The target is dynein light chain from Nosema.

Target sequence: MSDAQSVKEDKKESKEEPKNDEPVIEFDKSKKFPEEIKEEVRKALLPMLSKPSPTTISKNLVSMLNKKFGNGWNVVTGGHFSGSFTYIEGFYTECKVKDLVISIFKIYIPQK

Starting nanobody (VHH), numbered sequentially along the chain: EVQLVESGGGLVQAGGSLRLSCVASGIGAGLYEMAWYRQPPGNERDWVATIVLRLTSYADSVKGRFTVSRDNAKNTLYLQMNSLEPEDTATYYCWDVRRRIWGQGTLVTVSS

Every structure and binding outcome described here is a computational prediction, not a measurement.

## Mutant 1: positions 57 and 100

After replacing S with R at position 57 (CDR2) and R with I at position 100 (CDR3), predicted binding deteriorates sharply. In the starting design, binder S57 lies against target G90 and hydrogen-bonds to the backbone of F33 and G90, while binder R100 has no lasting contact. The mutant cannot be placed reliably on the target. A long arginine may not fit the serine's niche, though neither replacement is tested alone. The starting design remains the running best.

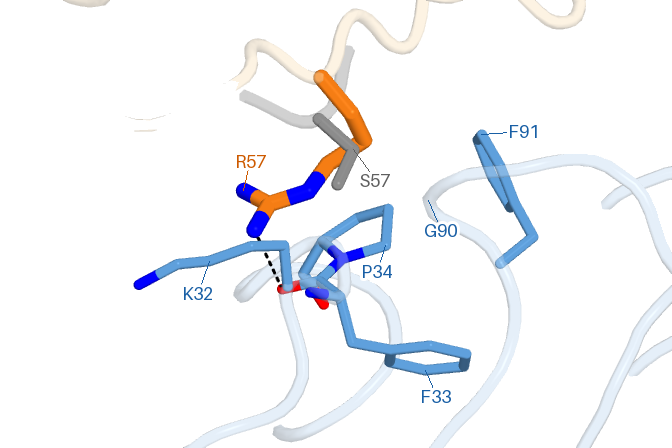
S to R at position 57 near target F33, P34 and G90, with the old side chain gray, the new one orange and target residues blue. In every panel, a dashed line is a polar contact in that particular model; the description keeps to bonds found in a majority of the models.

## Mutant 2: positions 52 and 57

The mutant with V to E at position 52 and S to Q at position 57, both in CDR2, is predicted to bind far worse than the running best. Binder V52 rests on target F91, and no dependable bound structure emerges after the replacements. A charge beside that aromatic ring could be costly, as could a longer side chain at 57. Neither is kept.

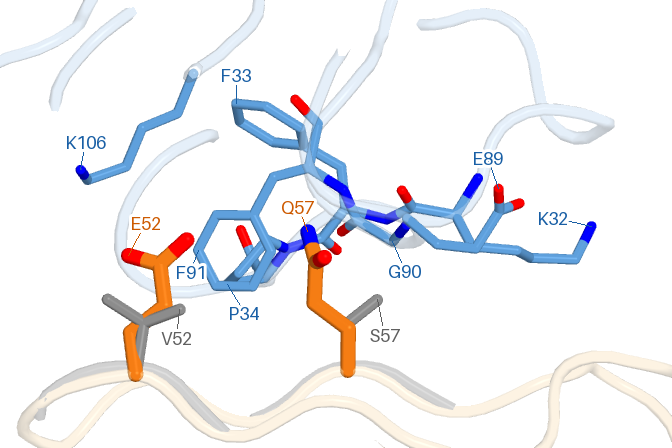
V to E at position 52 and S to Q at position 57, laid onto the earlier design's pose, near target F33, G90 and F91.

## Mutant 3: positions 52 and 56

With V to I at position 52 and T to W at position 56, both in CDR2, binding is expected to decrease. Binder I52 reaches target I88 and K106 as well as F91, and binder E33 gains a salt bridge to target K106. Binder W56 only grazes target P34, as the threonine does. These contacts do not explain the loss, and the mutant is dropped.

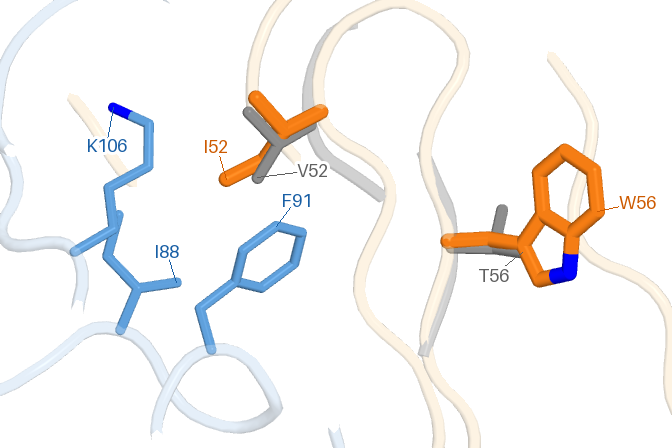
V to I at position 52 and T to W at position 56, with target I88, F91 and K106.

## Mutant 4: positions 97 and 98

Against the running best, V to I at position 97 and R to G at position 98, both in CDR3, raise predicted affinity. Binder I97 keeps the valine's contacts with target I88 and Y108, whereas G98 gives up most of the arginine's contact with that tyrosine. Binder E33 gains a salt bridge to target K106, which binder V52 now also touches. The larger isoleucine may fill the hydrophobic patch better, or glycine may let the loop settle. Both are carried forward.

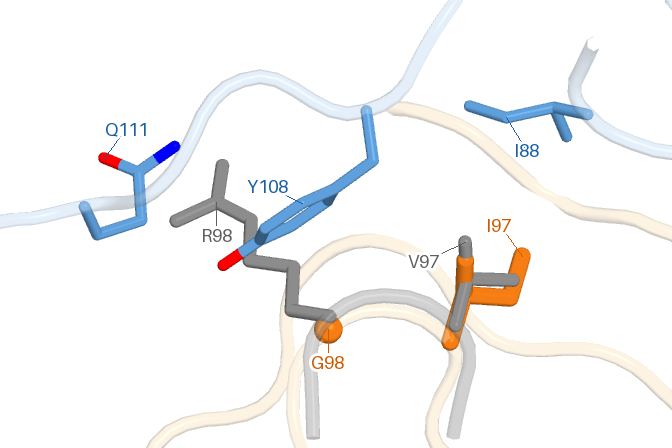
V to I at position 97 and R to G at position 98, with target I88, Y108 and Q111.

## Mutant 5: positions 32 and 57

Y to T at position 32 (CDR1) and S to L at position 57 weaken modelled binding. Binder T32 hydrogen-bonds to target Q111, where the tyrosine only rests against it. Binder L57 fits against target F33, P34, G90 and F91, but the serine's backbone hydrogen bonds disappear. Binder W47, T50 and L55 lose contact with target G90, F91 and F69 respectively. That disruption plausibly outweighs new CDR3 contacts with target Y108 and Q111. Neither replacement is kept.

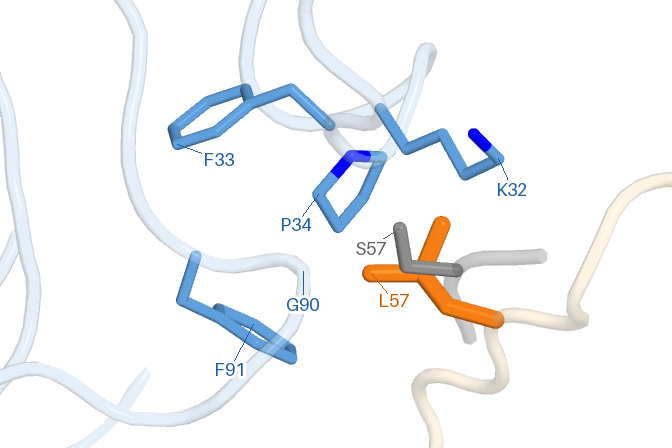
S to L at position 57, with target F33, P34, G90 and F91.

## Mutant 6: positions 32 and 55

For Y to D at position 32 and L to I at position 55 (CDR2), the prediction is a gain in affinity. Binder D32 trades the tyrosine's contact with target Q111 for a hydrogen bond to target Y108. Binder I55 retains the hydrophobic cluster of target P34, I37, F69 and F91, but no longer touches the acidic E36. Either the new bond or a neater nonpolar fit could be responsible. This mutant becomes the running best.

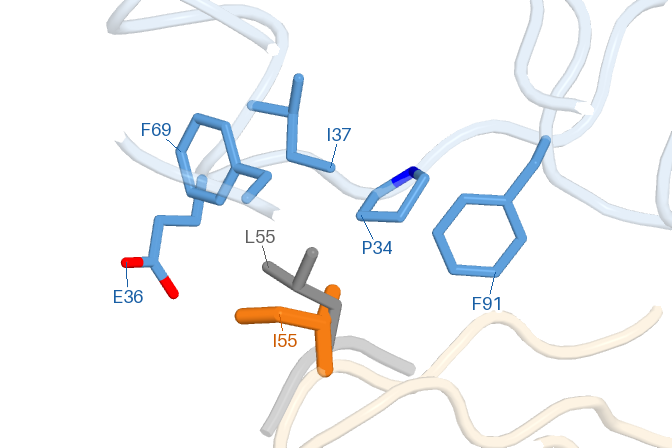
L to I at position 55, with target P34, E36, I37, F69 and F91.

## Mutant 7: positions 50 and 54

After T to K at position 50 and R to S at position 54, both in CDR2, computed binding falls steeply. In the running best, binder T50 hydrogen-bonds to the backbone of target E89 and touches F91, and binder R54 forms a salt bridge with target E36. The mutant has no reliable pose, perhaps because two polar anchors change at once. It is discarded.

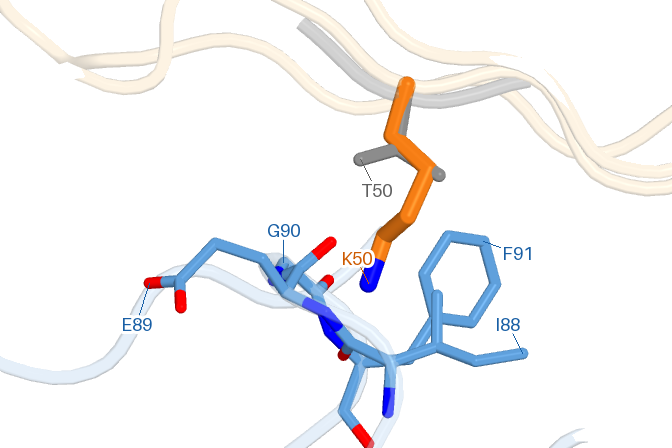
T to K at position 50, laid onto the earlier design's pose, with target I88, E89, G90 and F91.

## Mutant 8: positions 55 and 98

The mutant with I to L at position 55 and G to F at position 98 is predicted to bind much worse. Binder L55 regains contact with target E36, and binder F98 lies on target Y108 and P110. However, binder E33, V52 and S57 lose contact with target Y108, I88 and F91 respectively. The ring may win its contacts by shifting the rest of the binder. The running best stands.

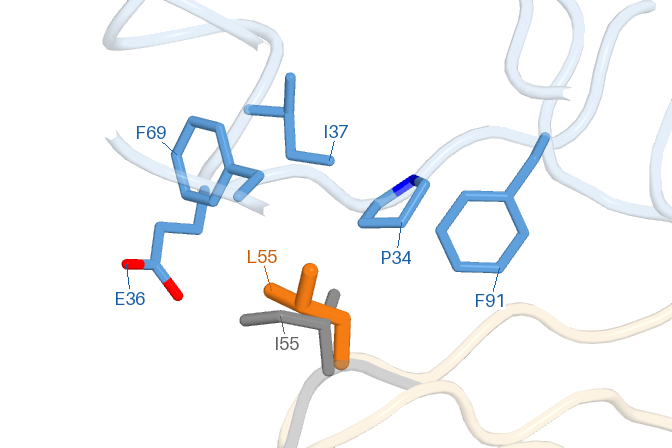
I to L at position 55, with target P34, E36, I37, F69 and F91.

## Mutant 9: positions 55 and 98

With I to L at position 55 and G to E at position 98, binding is expected to drop far below the running best. Binder L55 touches target E36 but leaves P34, and binder E98 rests on target Y108 without a salt bridge. Binder V52 and S57 again lose target I88 and F91, suggesting a similar shift, although the shared leucine could contribute. Neither replacement is kept.

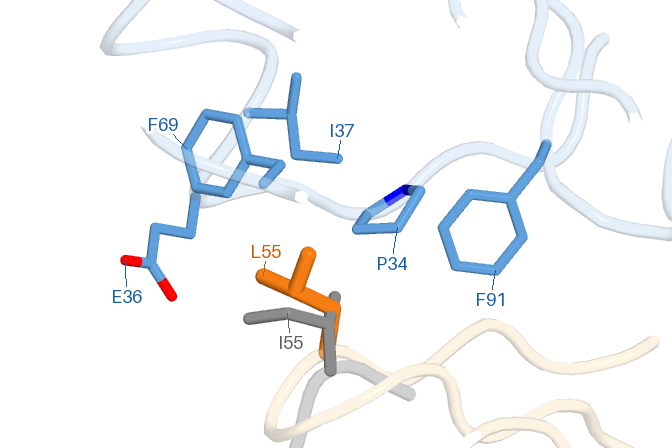
I to L at position 55, among target P34, E36, I37, F69 and F91.

## Mutant 10: positions 33 and 98

E to Y at position 33 (CDR1) and G to Y at position 98 greatly lower predicted affinity. Binder Y33 contacts target I88 and Y108 but cannot make the glutamate's salt bridge to K106. Binder Y98 also lies on target Y108, while binder I97 loses it. The two rings probably compensate poorly for the missing charge pair and displaced isoleucine. The mutant is dropped.

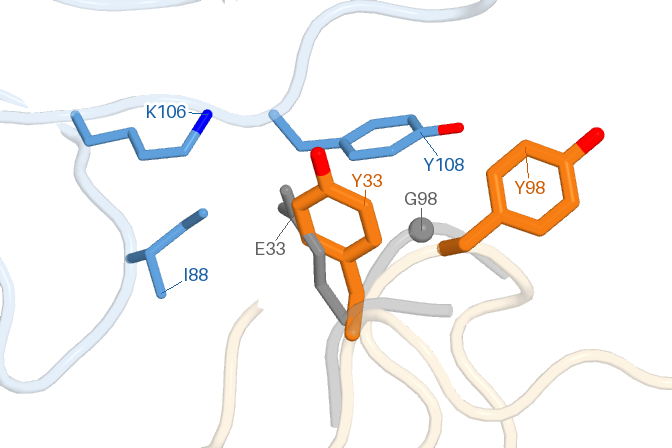
E to Y at position 33 and G to Y at position 98, with target I88, K106 and Y108.

## Mutant 11: positions 32 and 98

D to W at position 32 and G to F at position 98 weaken modelled binding severely. In the running best, binder D32 hydrogen-bonds to target Y108 and binder G98 just brushes it. Two large rings may crowd this spot, but the mutant yields no trustworthy complex in which to check. Neither is carried forward.

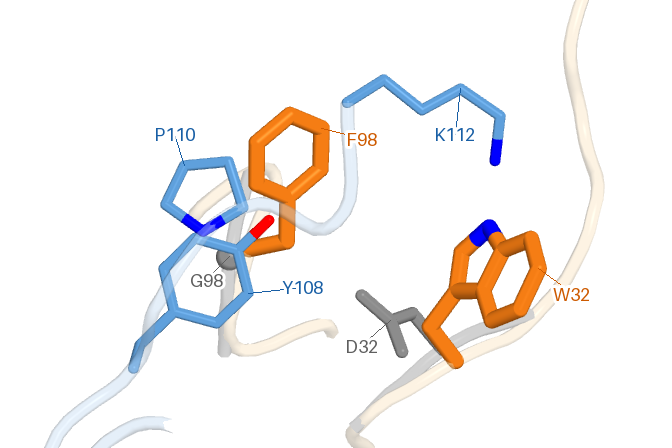
D to W at position 32 and G to F at position 98, with target Y108, P110 and K112.

## Mutant 12: positions 55 and 98

For I to L at position 55 and G to R at position 98, the prediction is about the same affinity. Binder L55 again adds contact with target E36. Binder R98 hydrogen-bonds to target Q111 and the backbone of I109, and binder R99 and R100 engage target Q111 and Y108, although binder E33 loses Y108.

Mutants 8 and 9 differ from this one only at position 98, so their large predicted losses trace to F and E in place of R. Arginine may be tolerated because it reaches polar partners beyond the tyrosine. The running best is unchanged.

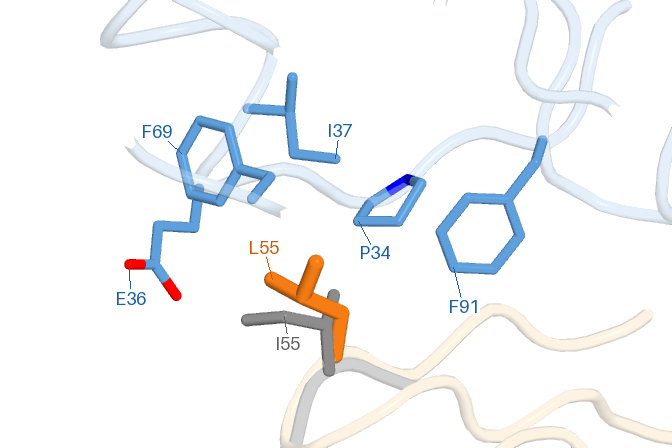
I to L at position 55, beside target P34, E36, I37, F69 and F91.

## Mutant 13: positions 57 and 98

After S to D at position 57 and G to S at position 98, predicted binding deteriorates sharply. In the running best, binder S57 sits against target P34, G90 and F91 and hydrogen-bonds to the G90 backbone. The mutant finds no dependable pose. Aspartate may be repelled by backbone carbonyls there, though the serine beside target Y108 could also matter. Both are discarded.

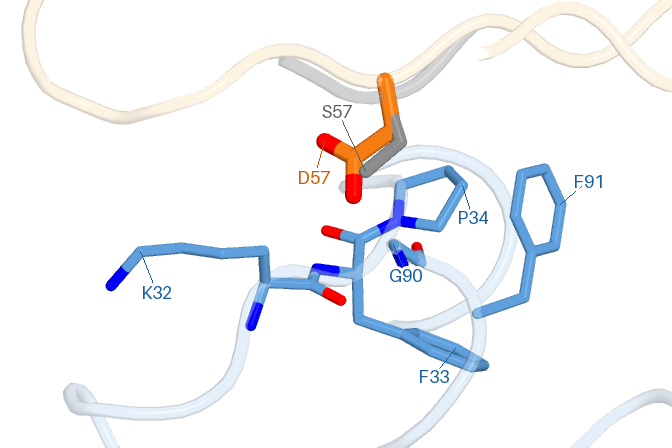
S to D at position 57, laid onto the earlier design's pose, with target F33, P34, G90 and F91.

## Mutant 14: positions 32 and 53

The mutant with D to W at position 32 and L to S at position 53 (CDR2) is predicted to bind about as well as the running best. Binder W32 exchanges the hydrogen bond to target Y108 for contact with Q111, and binder S53 loses the leucine's contact with target F69. Binder E33 moves from target Y108 to I109, and binder G98 bonds backbone to backbone with target Q111. Gains and losses appear to balance, and the running best stays. Since W32 is tolerated here, F98 is the likelier problem in mutant 11.

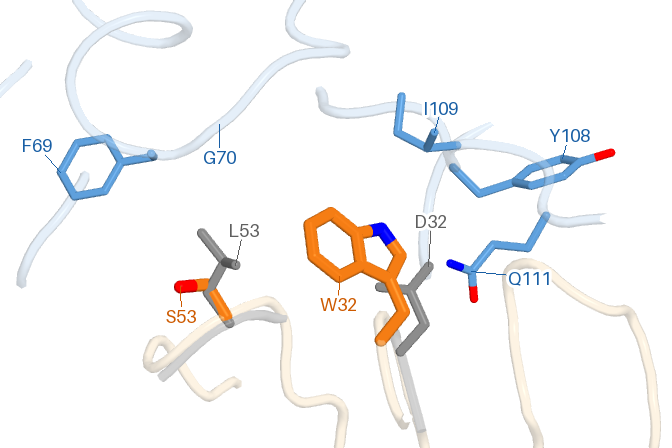
D to W at position 32 and L to S at position 53, with target F69, Y108, I109 and Q111.

## Mutant 15: positions 50 and 97

With T to S at position 50 and I to L at position 97, binding is expected to decrease greatly. Binder T50 contacts target E89 and F91, and binder I97 contacts target I88 and Y108. Although both replacements are conservative, no reliable complex results. Each removes a beta-branched side chain, so exact shape may matter at one or both sites. Neither is kept.

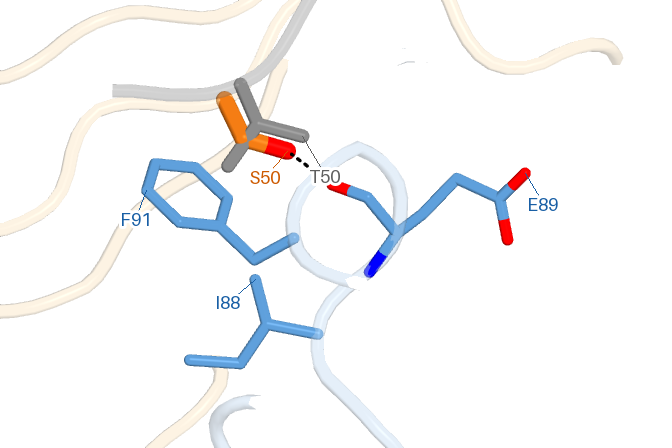
T to S at position 50, with target I88, E89 and F91.

## Mutant 16: positions 33 and 98

E to W at position 33 and G to I at position 98 lower predicted affinity by a wide margin. The mutant cannot be placed with confidence. Tryptophan removes the charge that pairs binder E33 with target K106, and both replacements add bulk beside target Y108, so either could be responsible. The running best stands.

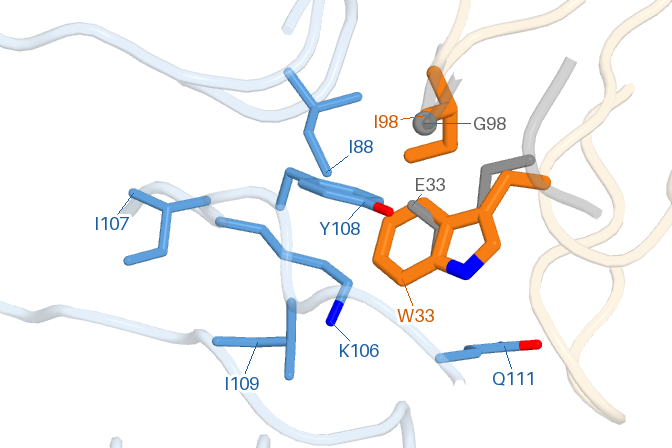
E to W at position 33 and G to I at position 98, with target K106, Y108, I109 and Q111.

## Mutant 17: positions 33 and 55

E to G at position 33 and I to M at position 55 weaken modelled binding. Binder G33 loses the salt bridge to target K106 and scarcely reaches Y108. Binder M55 keeps target I37, F69 and F91 but swaps P34 for K106. Binder V52 and I97 lose target K106 and I88 respectively. The missing salt bridge is a plausible cause, shared with mutants 10 and 16. This mutant is dropped.

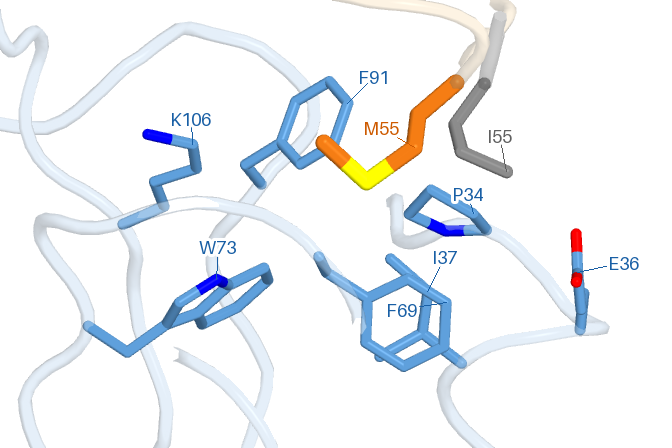
I to M at position 55, with target P34, I37, F69, F91 and K106.

## Mutant 18: positions 29 and 100

For A to S at position 29 (CDR1) and R to Q at position 100, the prediction is a gain in affinity. Neither old residue holds a steady contact. Binder S29 now grazes target Q111 and K112, and binder Q100 rests on target Y108. Binder E33 adds contact with target I109 and a hydrogen bond to its backbone, while binder G98 bonds backbone to backbone with target Q111. The target's C-terminal tail seems more closely held, though similar bonds bring no predicted gain in mutant 14. Both replacements are kept.

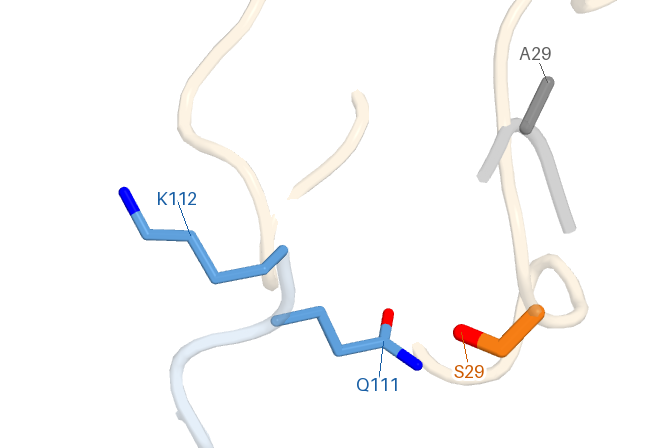
A to S at position 29, with the old binder laid onto the new pose, near target Q111 and K112.

## The resulting design

Mutant 18 is the best overall, with a confidently modelled interface and far better predicted binding than the start. It carries S29, D32, I55, I97, G98 and Q100 in place of the original residues.

Final sequence: EVQLVESGGGLVQAGGSLRLSCVASGIGSGLDEMAWYRQPPGNERDWVATIVLRITSYADSVKGRFTVSRDNAKNTLYLQMNSLEPEDTATYYCWDIGRQIWGQGTLVTVSS

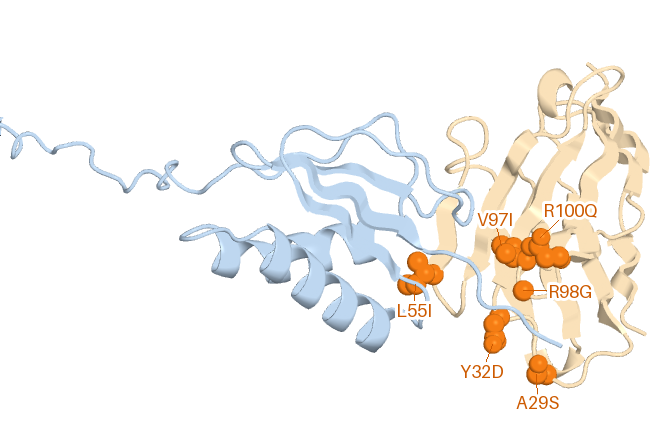
The final complex, with the target pale blue, the binder pale orange and side chains that differ from the start as orange spheres.

## What the predictions favor

Around target F91, the predictions favor compact CDR2 side chains. Binder I55 fills the cluster of target P34, I37, F69 and F91, and binder V52 bridges target I88, F91 and K106. Binder T50 and S57 supply small hydroxyl side chains that bond to the backbone of target E89 and G90, with framework W47 lying alongside. Three charge pairs surround this core: binder E33 with target K106, binder R54 with target E36, and binder D60 with target K32.

Toward the target's tail, they favor a branched hydrophobic residue at binder position 97, against target I88 and Y108, and glycine at 98, where arginine is also tolerated. Polar residues suit the edge: binder D32 now bonds to target Q111, binder R99 bonds to the backbone of target K112, and binder Q100 lies on target Y108.

The changes to avoid are enlarging or charging binder position 57, altering T50, removing the acid at 33, and placing aromatic, acidic or branched side chains at 98. Because the replacements come in pairs, most of these preferences remain inferences.